Researcher: The surface our nanobody covers is a mostly helical patch, edged by a loop and a short strand, on a JAB domain-containing protein from Candidatus Lokiarchaeota.

The target sequence is: MEIKYEKDLIFFIEQNLFEGLVACVDAASPNEACGLIFGEVEETKVEGGFQYHYIAKIFECFESSEKSPVSFLIDNLELLNEKFEHAYNKHKLNLISIFHSHPGGSYPSGVDTRNMEYLDDCGNKAFKNQIWTIMDASTKELNGYIYLQNEFLQINVQKKE

The starting nanobody is: QVQLVESGGGLVQVGGSLRLSCVVSGSPFGLYDIGWYRQAPGKRREMVADIDGYGRTEYAGSVKGRFTISRDNAKKTSYLQMNNVKPEDTGVYYCRLSLFTEYWGQGTQVTVSS

The predicted pose of the binder on its target:
């Protein structure tokens, strides 16, 4: 799979799973929520190339923390590995997104952008081409981002139902 | 402490077969990428084969069709099956484990003789 342009990506999330994100964010308030989204990535042939559909299937809400999402994952490798193996062994699902919330706004912070770059550059294939999903805790607006070609780019997020 | 221990290296005749093993301890395993690299005399260390946490494999062109990488997550072990070996396969073979940082084994020598 070779993703060249952010416009070739669509992140799909069904209403029930979206409500799971909202519940995670509300439970964490006033702290930021963090979690993992597992799903499928489908390559669809279109004129001039491919479109990539990231289809969310399972959300794992993590206990709220003062740490950034990446610092939390680094400090909890056994838990991360457990969730990864469970999703793959039981459901054949991939890790497709790292989720967190902000008290206001659904855009990456400076810390977020450094973390996105770090995970993209870490050399592990599970973190390559990850979608970062960020929810504004007050409005529940959900945006998605990817690190491509040394740039942090917003992608198309669609709520299905 | 994370440790990677390679084994199975040695002398093998041209056209023969050899199986390398890499046992990982001190770390989780399933999410990690694991791979085999080699360094021949006078050359840089190069990727031979890689397998990710989903079982997706990648091979250097020079070994594709002759070598097979596999992993056993329950045993925290990766294998490199080397078939139809050639003199250019001679070198030190290193196991690599990678998530946020990378870890390397000490290497195992493979020598292909006629």
């Amino acid at each position: 799979m070779e993703i060249k342009y952010e416009k070739d990506l669509i992140f799909f999330i069904e209403q029930n799973l979206f409500e799971g994100l909202v519940a995670c964010v509300d439970a964490a308030s006033p702290n930021e929520a963090c979690g993992l989204i597992f799903g499928e990535v489908e390559e669809t042939k279109v004129e001039g190339g491919f479109q990539y559909h990231y289809i969310a299937k399972i959300f794992e809400c993590f206990e709220s923390s003062e740490k950034s999402p990446v610092s939390f994952l680094i400090d909890n490798l056994e838990l991360l590995n457990e969730k990864f193996e469970h999703a793959y062994n039981k459901h054949k699902l991939n890790l497709i997104s790292i989720f967190h919330s902000h008290p206001g706004g659904s855009y990456p912070s400076g810390v977020d952008t450094r973390n996105m770059e770090y995970l993209d550059d870490c050399g592990n294939k599970a973190f390559k081409n990850q979608i970062w999903t960020i929810m504004d805790a007050s409005t529940k607006e959900l945006n998605g981002y990817i690190y491509l070609q040394n740039e942090f780019l917003q992608i198309n997020v669609q709520k299905k139902e | 402490q994370v440790q990677l221990v390679e084994s199975g290296g040695g002398l093998v005749q041209v056209g023969g077969s050899l199986r390398l093993s890499c046992v990982v301890s001190g770390s989780p395993f399933g999410l990690y990428d694991i791979g085999w690299y080699r360094q021949a005399p006078g050359k840089r260390r190069e990727m031979v084969a890689d397998i990710d946490g989903y079982g997706r494999t990648e091979y250097a062109g020079s070994v594709k069709g002759r070598f097979t990488i596999s992993r056993d997550n329950a045993k925290k072990t990766s294998y490199l099956q080397m078939n139809n070996v050639k003199p250019e396969d001679t070198g030190v073979y290193y196991c690599r484990l990678s998530l946020f940082t990378e870890y390397w084994g000490q290497g195992t020598q493979v020598t292909v003789s006629s």

Modeller: Every structure and effect on binding here is a computed estimate, and none is measured. Numbering runs sequentially along each chain, without an antibody scheme. Mutated residues are always the binder's, and the partners they touch are the target's. Each round is compared with the current lead, initially the starting design.

Researcher: Gly30 in CDR1 hydrogen-bonds through its backbone to Asn81 and Glu85, while Asp33 rests against Asn124 and Lys125, bonding to the lysine's backbone. Quick check on Gly30 to Asn with Asp33 to Thr: gain, loss, or wash?

Modeller: A large predicted loss. No reliable complex emerges. The loop may need glycine's flexibility, the acid beside Lys125, or both.

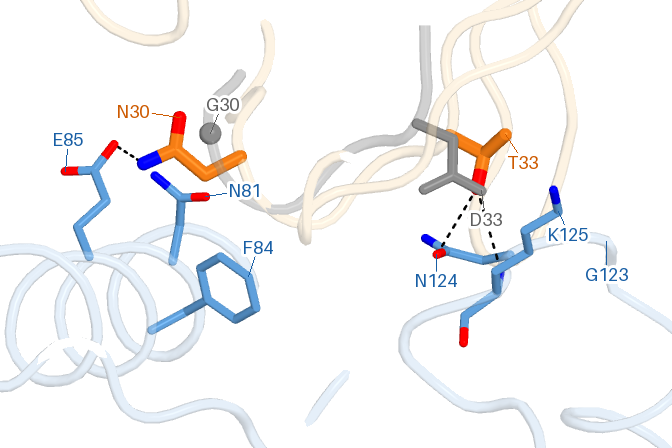
Gly30 to Asn and Asp33 to Thr near Asn81, Glu85 and Lys125, with old side chains gray, new ones orange and target residues blue. Only one of the repeated predictions is pictured each time, with dashes for its possible hydrogen bonds; the description keeps to bonds found in a majority of the models.

Researcher: Phe29 grazes Asn81, and Gly53 in CDR2 brushes Phe84 and Tyr88. Would Phe29 to Trp with Gly53 to Pro make binding worse or better?

Modeller: Much worse, by prediction, with no dependable placement. Neither original residue touches much, so added bulk or a stiffened backbone may be distorting the loops.

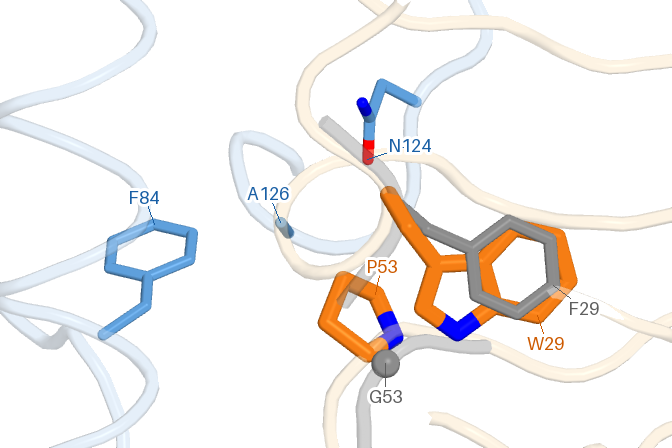
Phe29 to Trp and Gly53 to Pro, with target Phe84, Asn124 and Ala126.

Researcher: Tyr54 lies against Phe84, Tyr88 and Asn94, with hydrogen bonds to Tyr88 and Leu95. Suppose Tyr54 goes to Asp, and Asp33, beside Lys125, to Glu. What happens?

Modeller: Predicted binding falls sharply. The nanobody docks differently, with Glu33 salt-bridging Lys125 and Asp54 over at Met1 and Gln149. A small acid probably cannot replace a ring among aromatic neighbours.

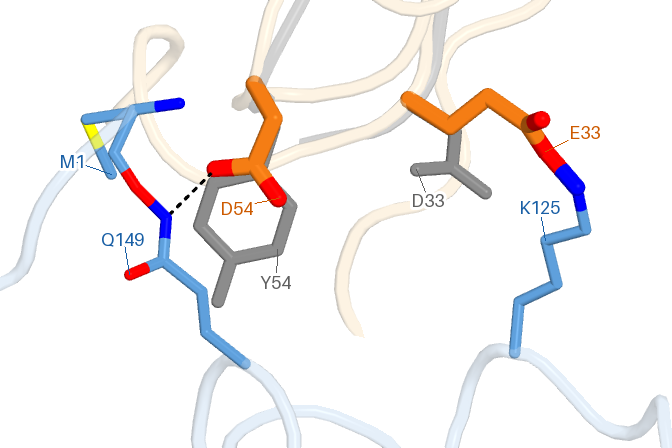
Tyr54 to Asp and Asp33 to Glu near Met1, Lys125 and Gln149, with the old binder laid onto the new pose.

Researcher: Phe100 in CDR3 nestles among Ile74, Leu77, Tyr118, Leu119, Cys122 and Phe127. Phe100 to Arg, plus Ser for the lightly touching Phe29: gain, loss, or wash?

Modeller: A heavy computed loss, leaving no trustworthy pose. Burying a charge in that greasy pocket is the likely problem, though Ser29 may contribute.

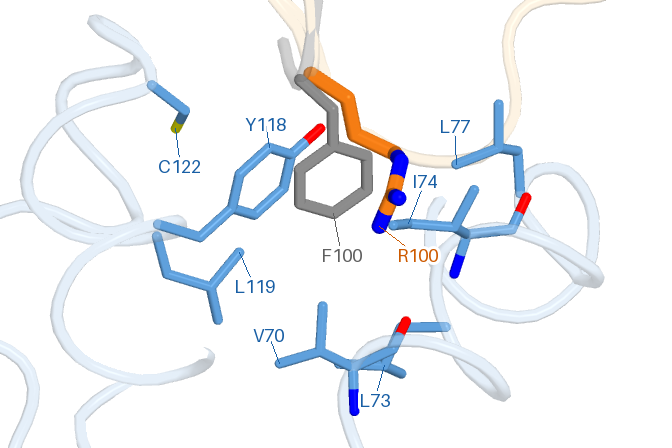
Phe100 to Arg laid onto the earlier pose, among Ile74, Leu77, Tyr118 and Leu119.

Researcher: Leu99 leans on Asn124 and Phe127. Would Leu99 to Thr, with Ala replacing Gly53 beside Phe84, be worse or better?

Modeller: Worse, in the model. The pose changes, Thr99 only skims Lys125 and Ala126, and Ala53 has no lasting partner. Losing leucine's hydrophobic contact could matter, but the mutations aren't separable.

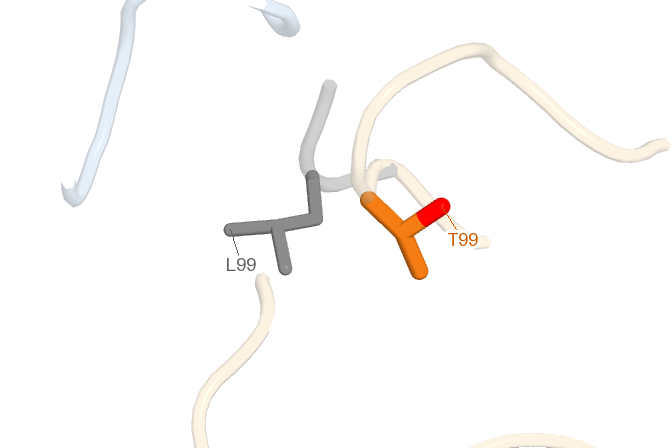
Leu99 to Thr with the old binder laid onto the new pose, and no target residue close enough to draw.

Researcher: Ser98 makes a backbone hydrogen bond to Asn124. What happens with Ser98 to Val?

Modeller: Predicted binding increases, and this becomes the current lead. Val98 keeps the bond and adds packing against Gly123. Its branched side chain plausibly fills space that the target's glycine leaves open.

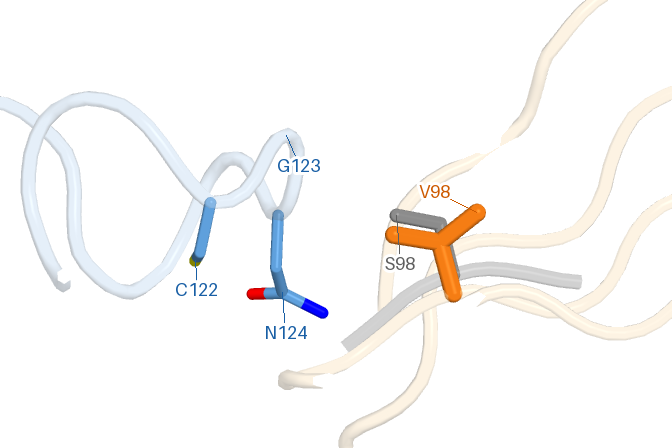
Ser98 to Val beside Cys122, Gly123 and Asn124.

Researcher: Pro28 sits against Leu77, Glu78 and Asn81, and Leu99 still meets Asn124 and Phe127. Pro28 to Ile with Leu99 to Tyr: gain, loss, or wash?

Modeller: A large loss is expected, as no convincing complex forms. Proline may hold CDR1 in shape, or tyrosine may be too bulky.

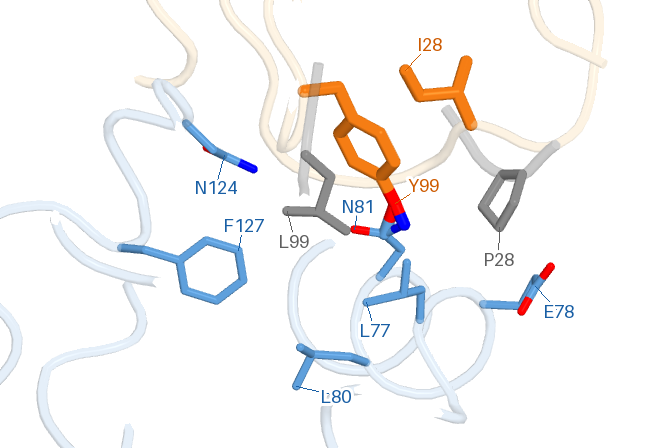
Pro28 to Ile and Leu99 to Tyr near Leu77, Glu78, Asn81 and Phe127.

Researcher: Would Leu99 to Val alone, at that same spot by Asn124 and Phe127, be worse or better?

Modeller: Much worse, as modelled. Val99 touches Leu77 and bonds to Asn124 through its backbone, and Val98 gains packing on Asn124. But the binder's Leu31 loses Phe127, and its Asp33 loses a hydrogen bond to Asn124. In this lead, the shorter side chain seems to unsettle CDR1.

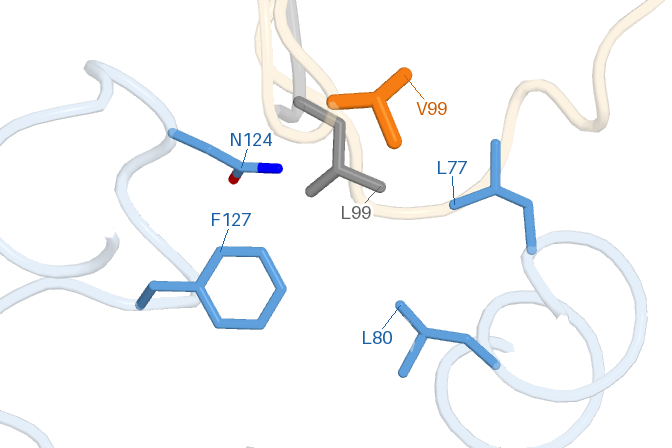
Leu99 to Val among Leu77, Leu80, Asn124 and Phe127.

Researcher: Asp50 in CDR2 forms a salt bridge with Lys125. Suppose it goes to Asn, and Leu99, against Phe127, to Ile. What happens?

Modeller: Computed binding drops steeply. In an altered pose, Asn50 has no stable contact and Ile99 makes a backbone bond to Asn129. Removing a charge that pairs with Lys125 is a plausible cause.

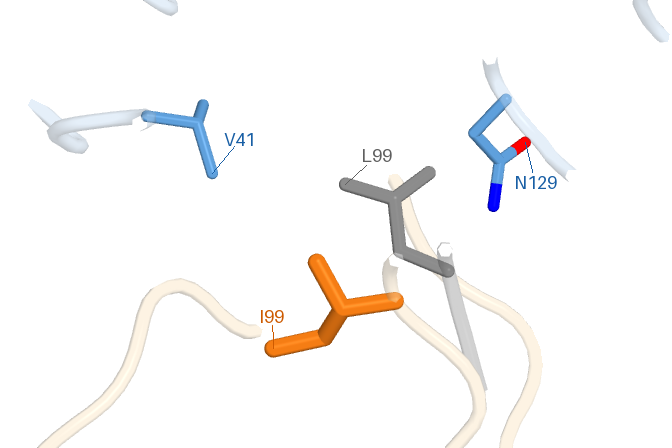
Leu99 to Ile near Val41 and Asn129, with the old binder laid onto the new pose.

Researcher: Leu31 contacts Leu80, Asn81, Phe84 and Phe127, with backbone bonds to Asn81 and Asn124. Asp52 rests on Lys125. Leu31 to Val with Asp52 to Trp: gain, loss, or wash?

Modeller: A predicted loss. Val31 keeps its bonds but no longer reaches Phe127, while Trp52 still touches Lys125. The binder's Tyr54 gains Glu85 but loses Asn94 and its Tyr88 bond, and Gly30 loses its Glu85 bond. Valine may be too short, or tryptophan may displace its neighbours.

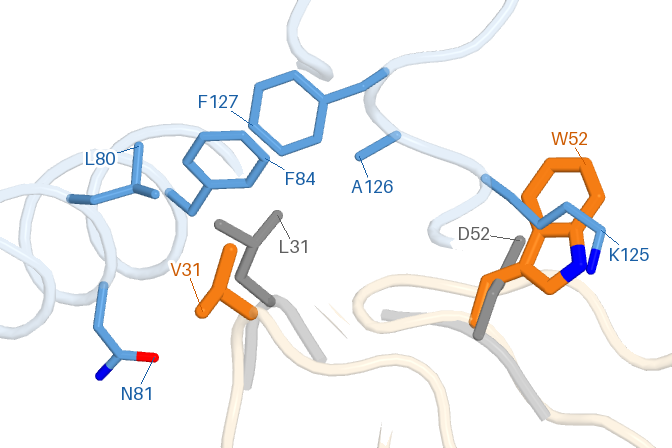
Leu31 to Val and Asp52 to Trp near Leu80, Phe84, Lys125 and Phe127.

Researcher: Phe29 skims Asn81 and Glu85, and Tyr54 covers Phe84, Tyr88, Asn94 and Ala126. Would Phe29 to Ile with Tyr54 to Ala be worse or better?

Modeller: Far worse, by prediction, with no reliable docking. Alanine gives up the ring's broad contact, which probably matters, although position 29 changes too.

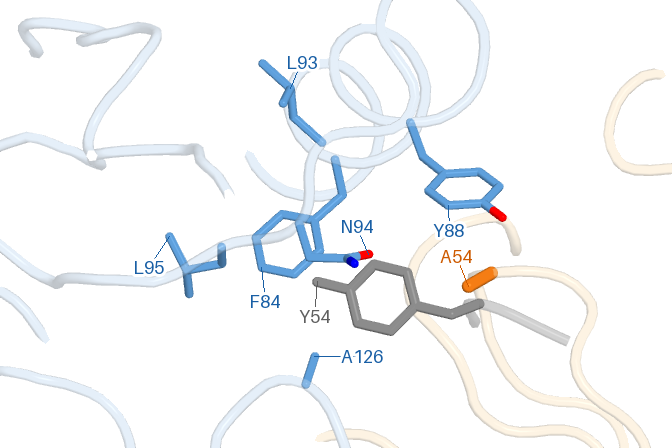
Tyr54 to Ala beside Phe84, Tyr88, Asn94 and Leu95.

Researcher: Tyr32 only brushes Leu77, Asn81 and Asn124. Suppose it goes to Ser, and Leu31, among Leu80, Phe84 and Phe127, to Ile. What happens?

Modeller: Expected binding increases, and both mutations enter the current lead. Ile31 keeps leucine's contacts and adds Ala126, while Ser32 just grazes Asn124. The binder's Val98 and Leu99 gain contacts with Asn124, and Leu99 with Leu77. Its Pro28 loses Glu78, and Gly30 and Asp33 lose bonds to Glu85 and Asn124. The loops may seat better, but neither mutation can claim sole credit.

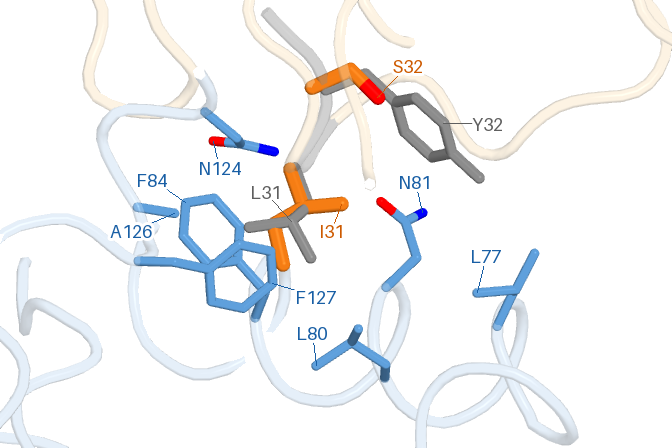
Leu31 to Ile and Tyr32 to Ser near Leu80, Phe84, Ala126 and Phe127.

Researcher: Leu99 now touches Leu77 and bonds to Asn124, and Asp50 still pairs with Lys125. Asp50 to Glu with Leu99 to Val: gain, loss, or wash?

Modeller: A wash in the model, so the current lead stays. Glu50 preserves the salt bridge and Val99 the backbone bond, though Val99 loses Leu77 and Ile31 loses Ala126. Valine's earlier cost doesn't recur, which suggests position 99 depends on its surroundings.

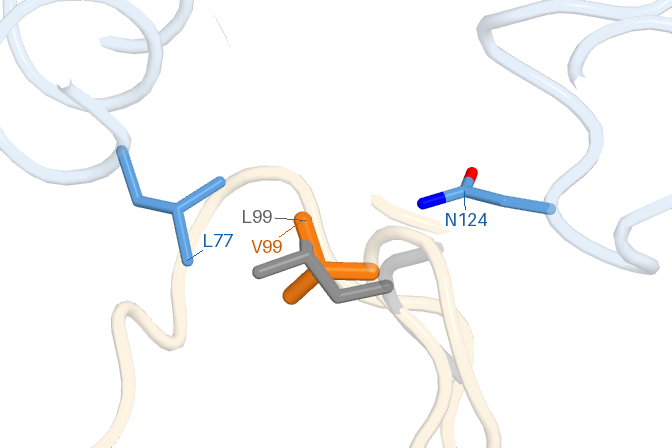
Leu99 to Val beside Leu77 and Asn124.

Researcher: Phe100 is now surrounded by Leu73, Ile74, Leu77, Leu80, Tyr118, Leu119 and Phe127. Would Phe100 to Lys, with Phe replacing Gly53 at the edge of Phe84 and Tyr88, be worse or better?

Modeller: Much worse, as computed, and no credible pose remains. Like arginine, lysine brings charge to a hydrophobic pocket. Phe53 could also crowd CDR2.

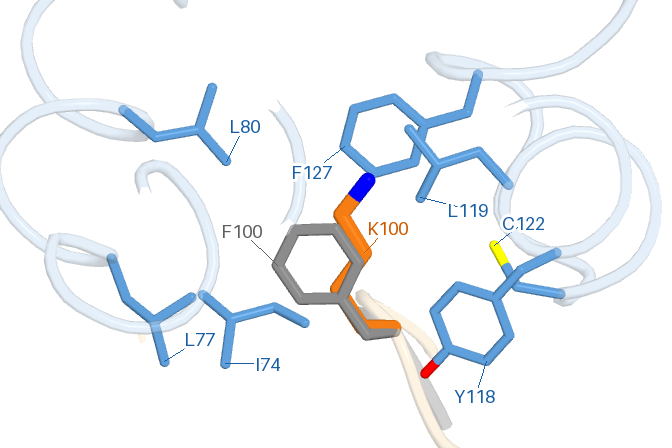
Phe100 to Lys laid onto the earlier pose, among Ile74, Leu77, Leu119 and Phe127.

Researcher: Pro28 touches Leu77 and Asn81, and Asp33 now salt-bridges Lys125 as well as bonding to its backbone. What happens with Pro28 to Lys and Asp33 to Ile?

Modeller: Predicted binding decreases greatly, and the binder's placement becomes uncertain. Isoleucine can make neither of those polar side-chain interactions, and losing proline may loosen the loop.

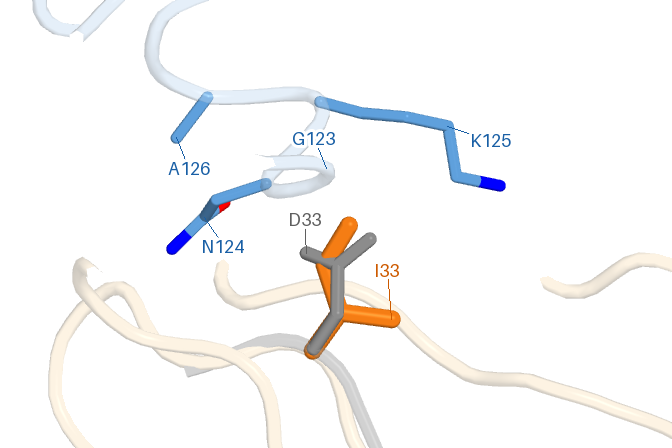
Asp33 to Ile beside Gly123, Asn124, Lys125 and Ala126.

Researcher: Asp50 pairs with Lys125, and Gly53 lightly meets Phe84 and Tyr88. Asp50 to Trp with Gly53 to Ala: gain, loss, or wash?

Modeller: A large modelled loss. Ala53 packs against Phe84, but Trp50 merely skims Gly123 and Lys125. The binder's Asp33 also loses its salt bridge, and Ile31 loses Ala126. The bulky, neutral ring probably disrupts the acids around Lys125.

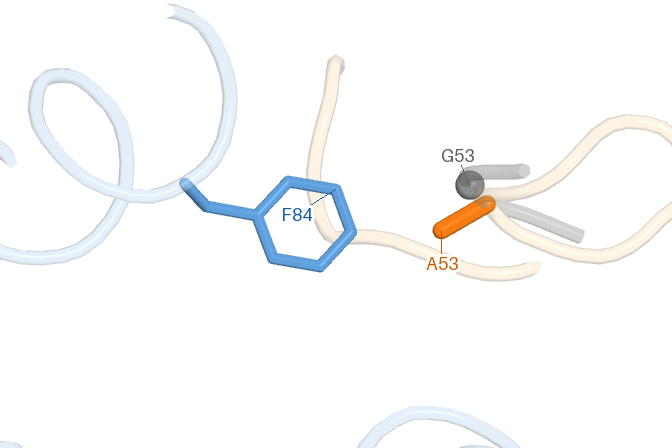
Gly53 to Ala beside Phe84.

Researcher: Leu99 has Leu77 and its Asn124 bond, while Thr101 in CDR3 has no consistent partner. Would Leu99 to Ile with Thr101 to Phe be worse or better?

Modeller: Better, by prediction, and both are kept. Phe101 reaches Ile74, while Ile99 retains only the backbone bond. The binder's Phe100 gains Val70 and Pro28 regains Glu78, though Ile31 loses Ala126. Wider hydrophobic coverage is a likely reason, but neither mutation is tested alone.

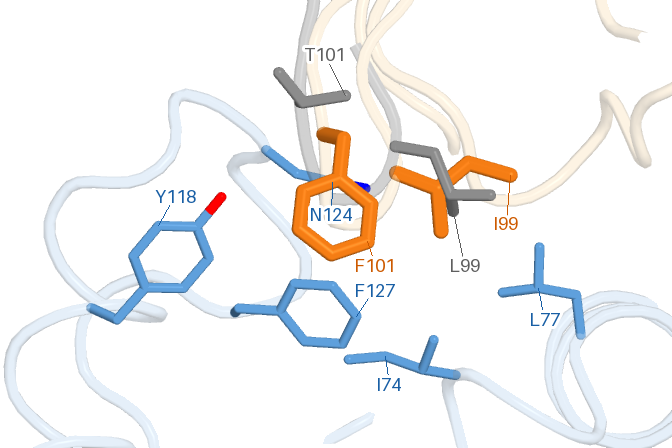
Leu99 to Ile and Thr101 to Phe near Ile74, Leu77, Tyr118 and Asn124.

Researcher: Which design comes out best overall?

Modeller: That last one, carrying Ile31, Ser32, Val98, Ile99 and Phe101. Its interface is modelled with confidence, and it is predicted to bind far better than the start.

Its sequence is: QVQLVESGGGLVQVGGSLRLSCVVSGSPFGISDIGWYRQAPGKRREMVADIDGYGRTEYAGSVKGRFTISRDNAKKTSYLQMNNVKPEDTGVYYCRLVIFFEYWGQGTQVTVSS

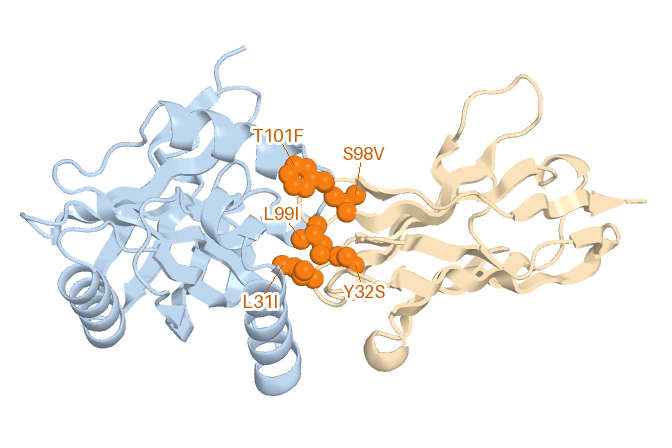
The final complex, with the target pale blue, the binder pale orange and side chains that differ from the start as orange spheres.

Researcher: So what does this target want from a binder?

Modeller: The predictions favor hydrophobic side chains on its helices: Phe100 in the pocket lined by Ile74, Leu77, Leu119 and Phe127, Phe101 beside it, Ile31 against Leu80 and Phe84, and Tyr54 against Phe84 and Tyr88. They favor acids around the target's Lys125, at binder positions 33, 50 and perhaps 52, with Asp or Glu at 50. Backbone bonds to Asn81 and Asn124 complete the fit, and Val98 against Gly123 is the only gain traced to a single mutation.

They disfavor charge at binder position 100, losing the ring at 54, and removing the acids near Lys125. Designs that replace Pro28, Phe29, Gly30 or Gly53 also fare poorly, though all this evidence comes from paired mutations. Position 99 can take Leu, Ile or Val, but which one suits appears to depend on the residues around it.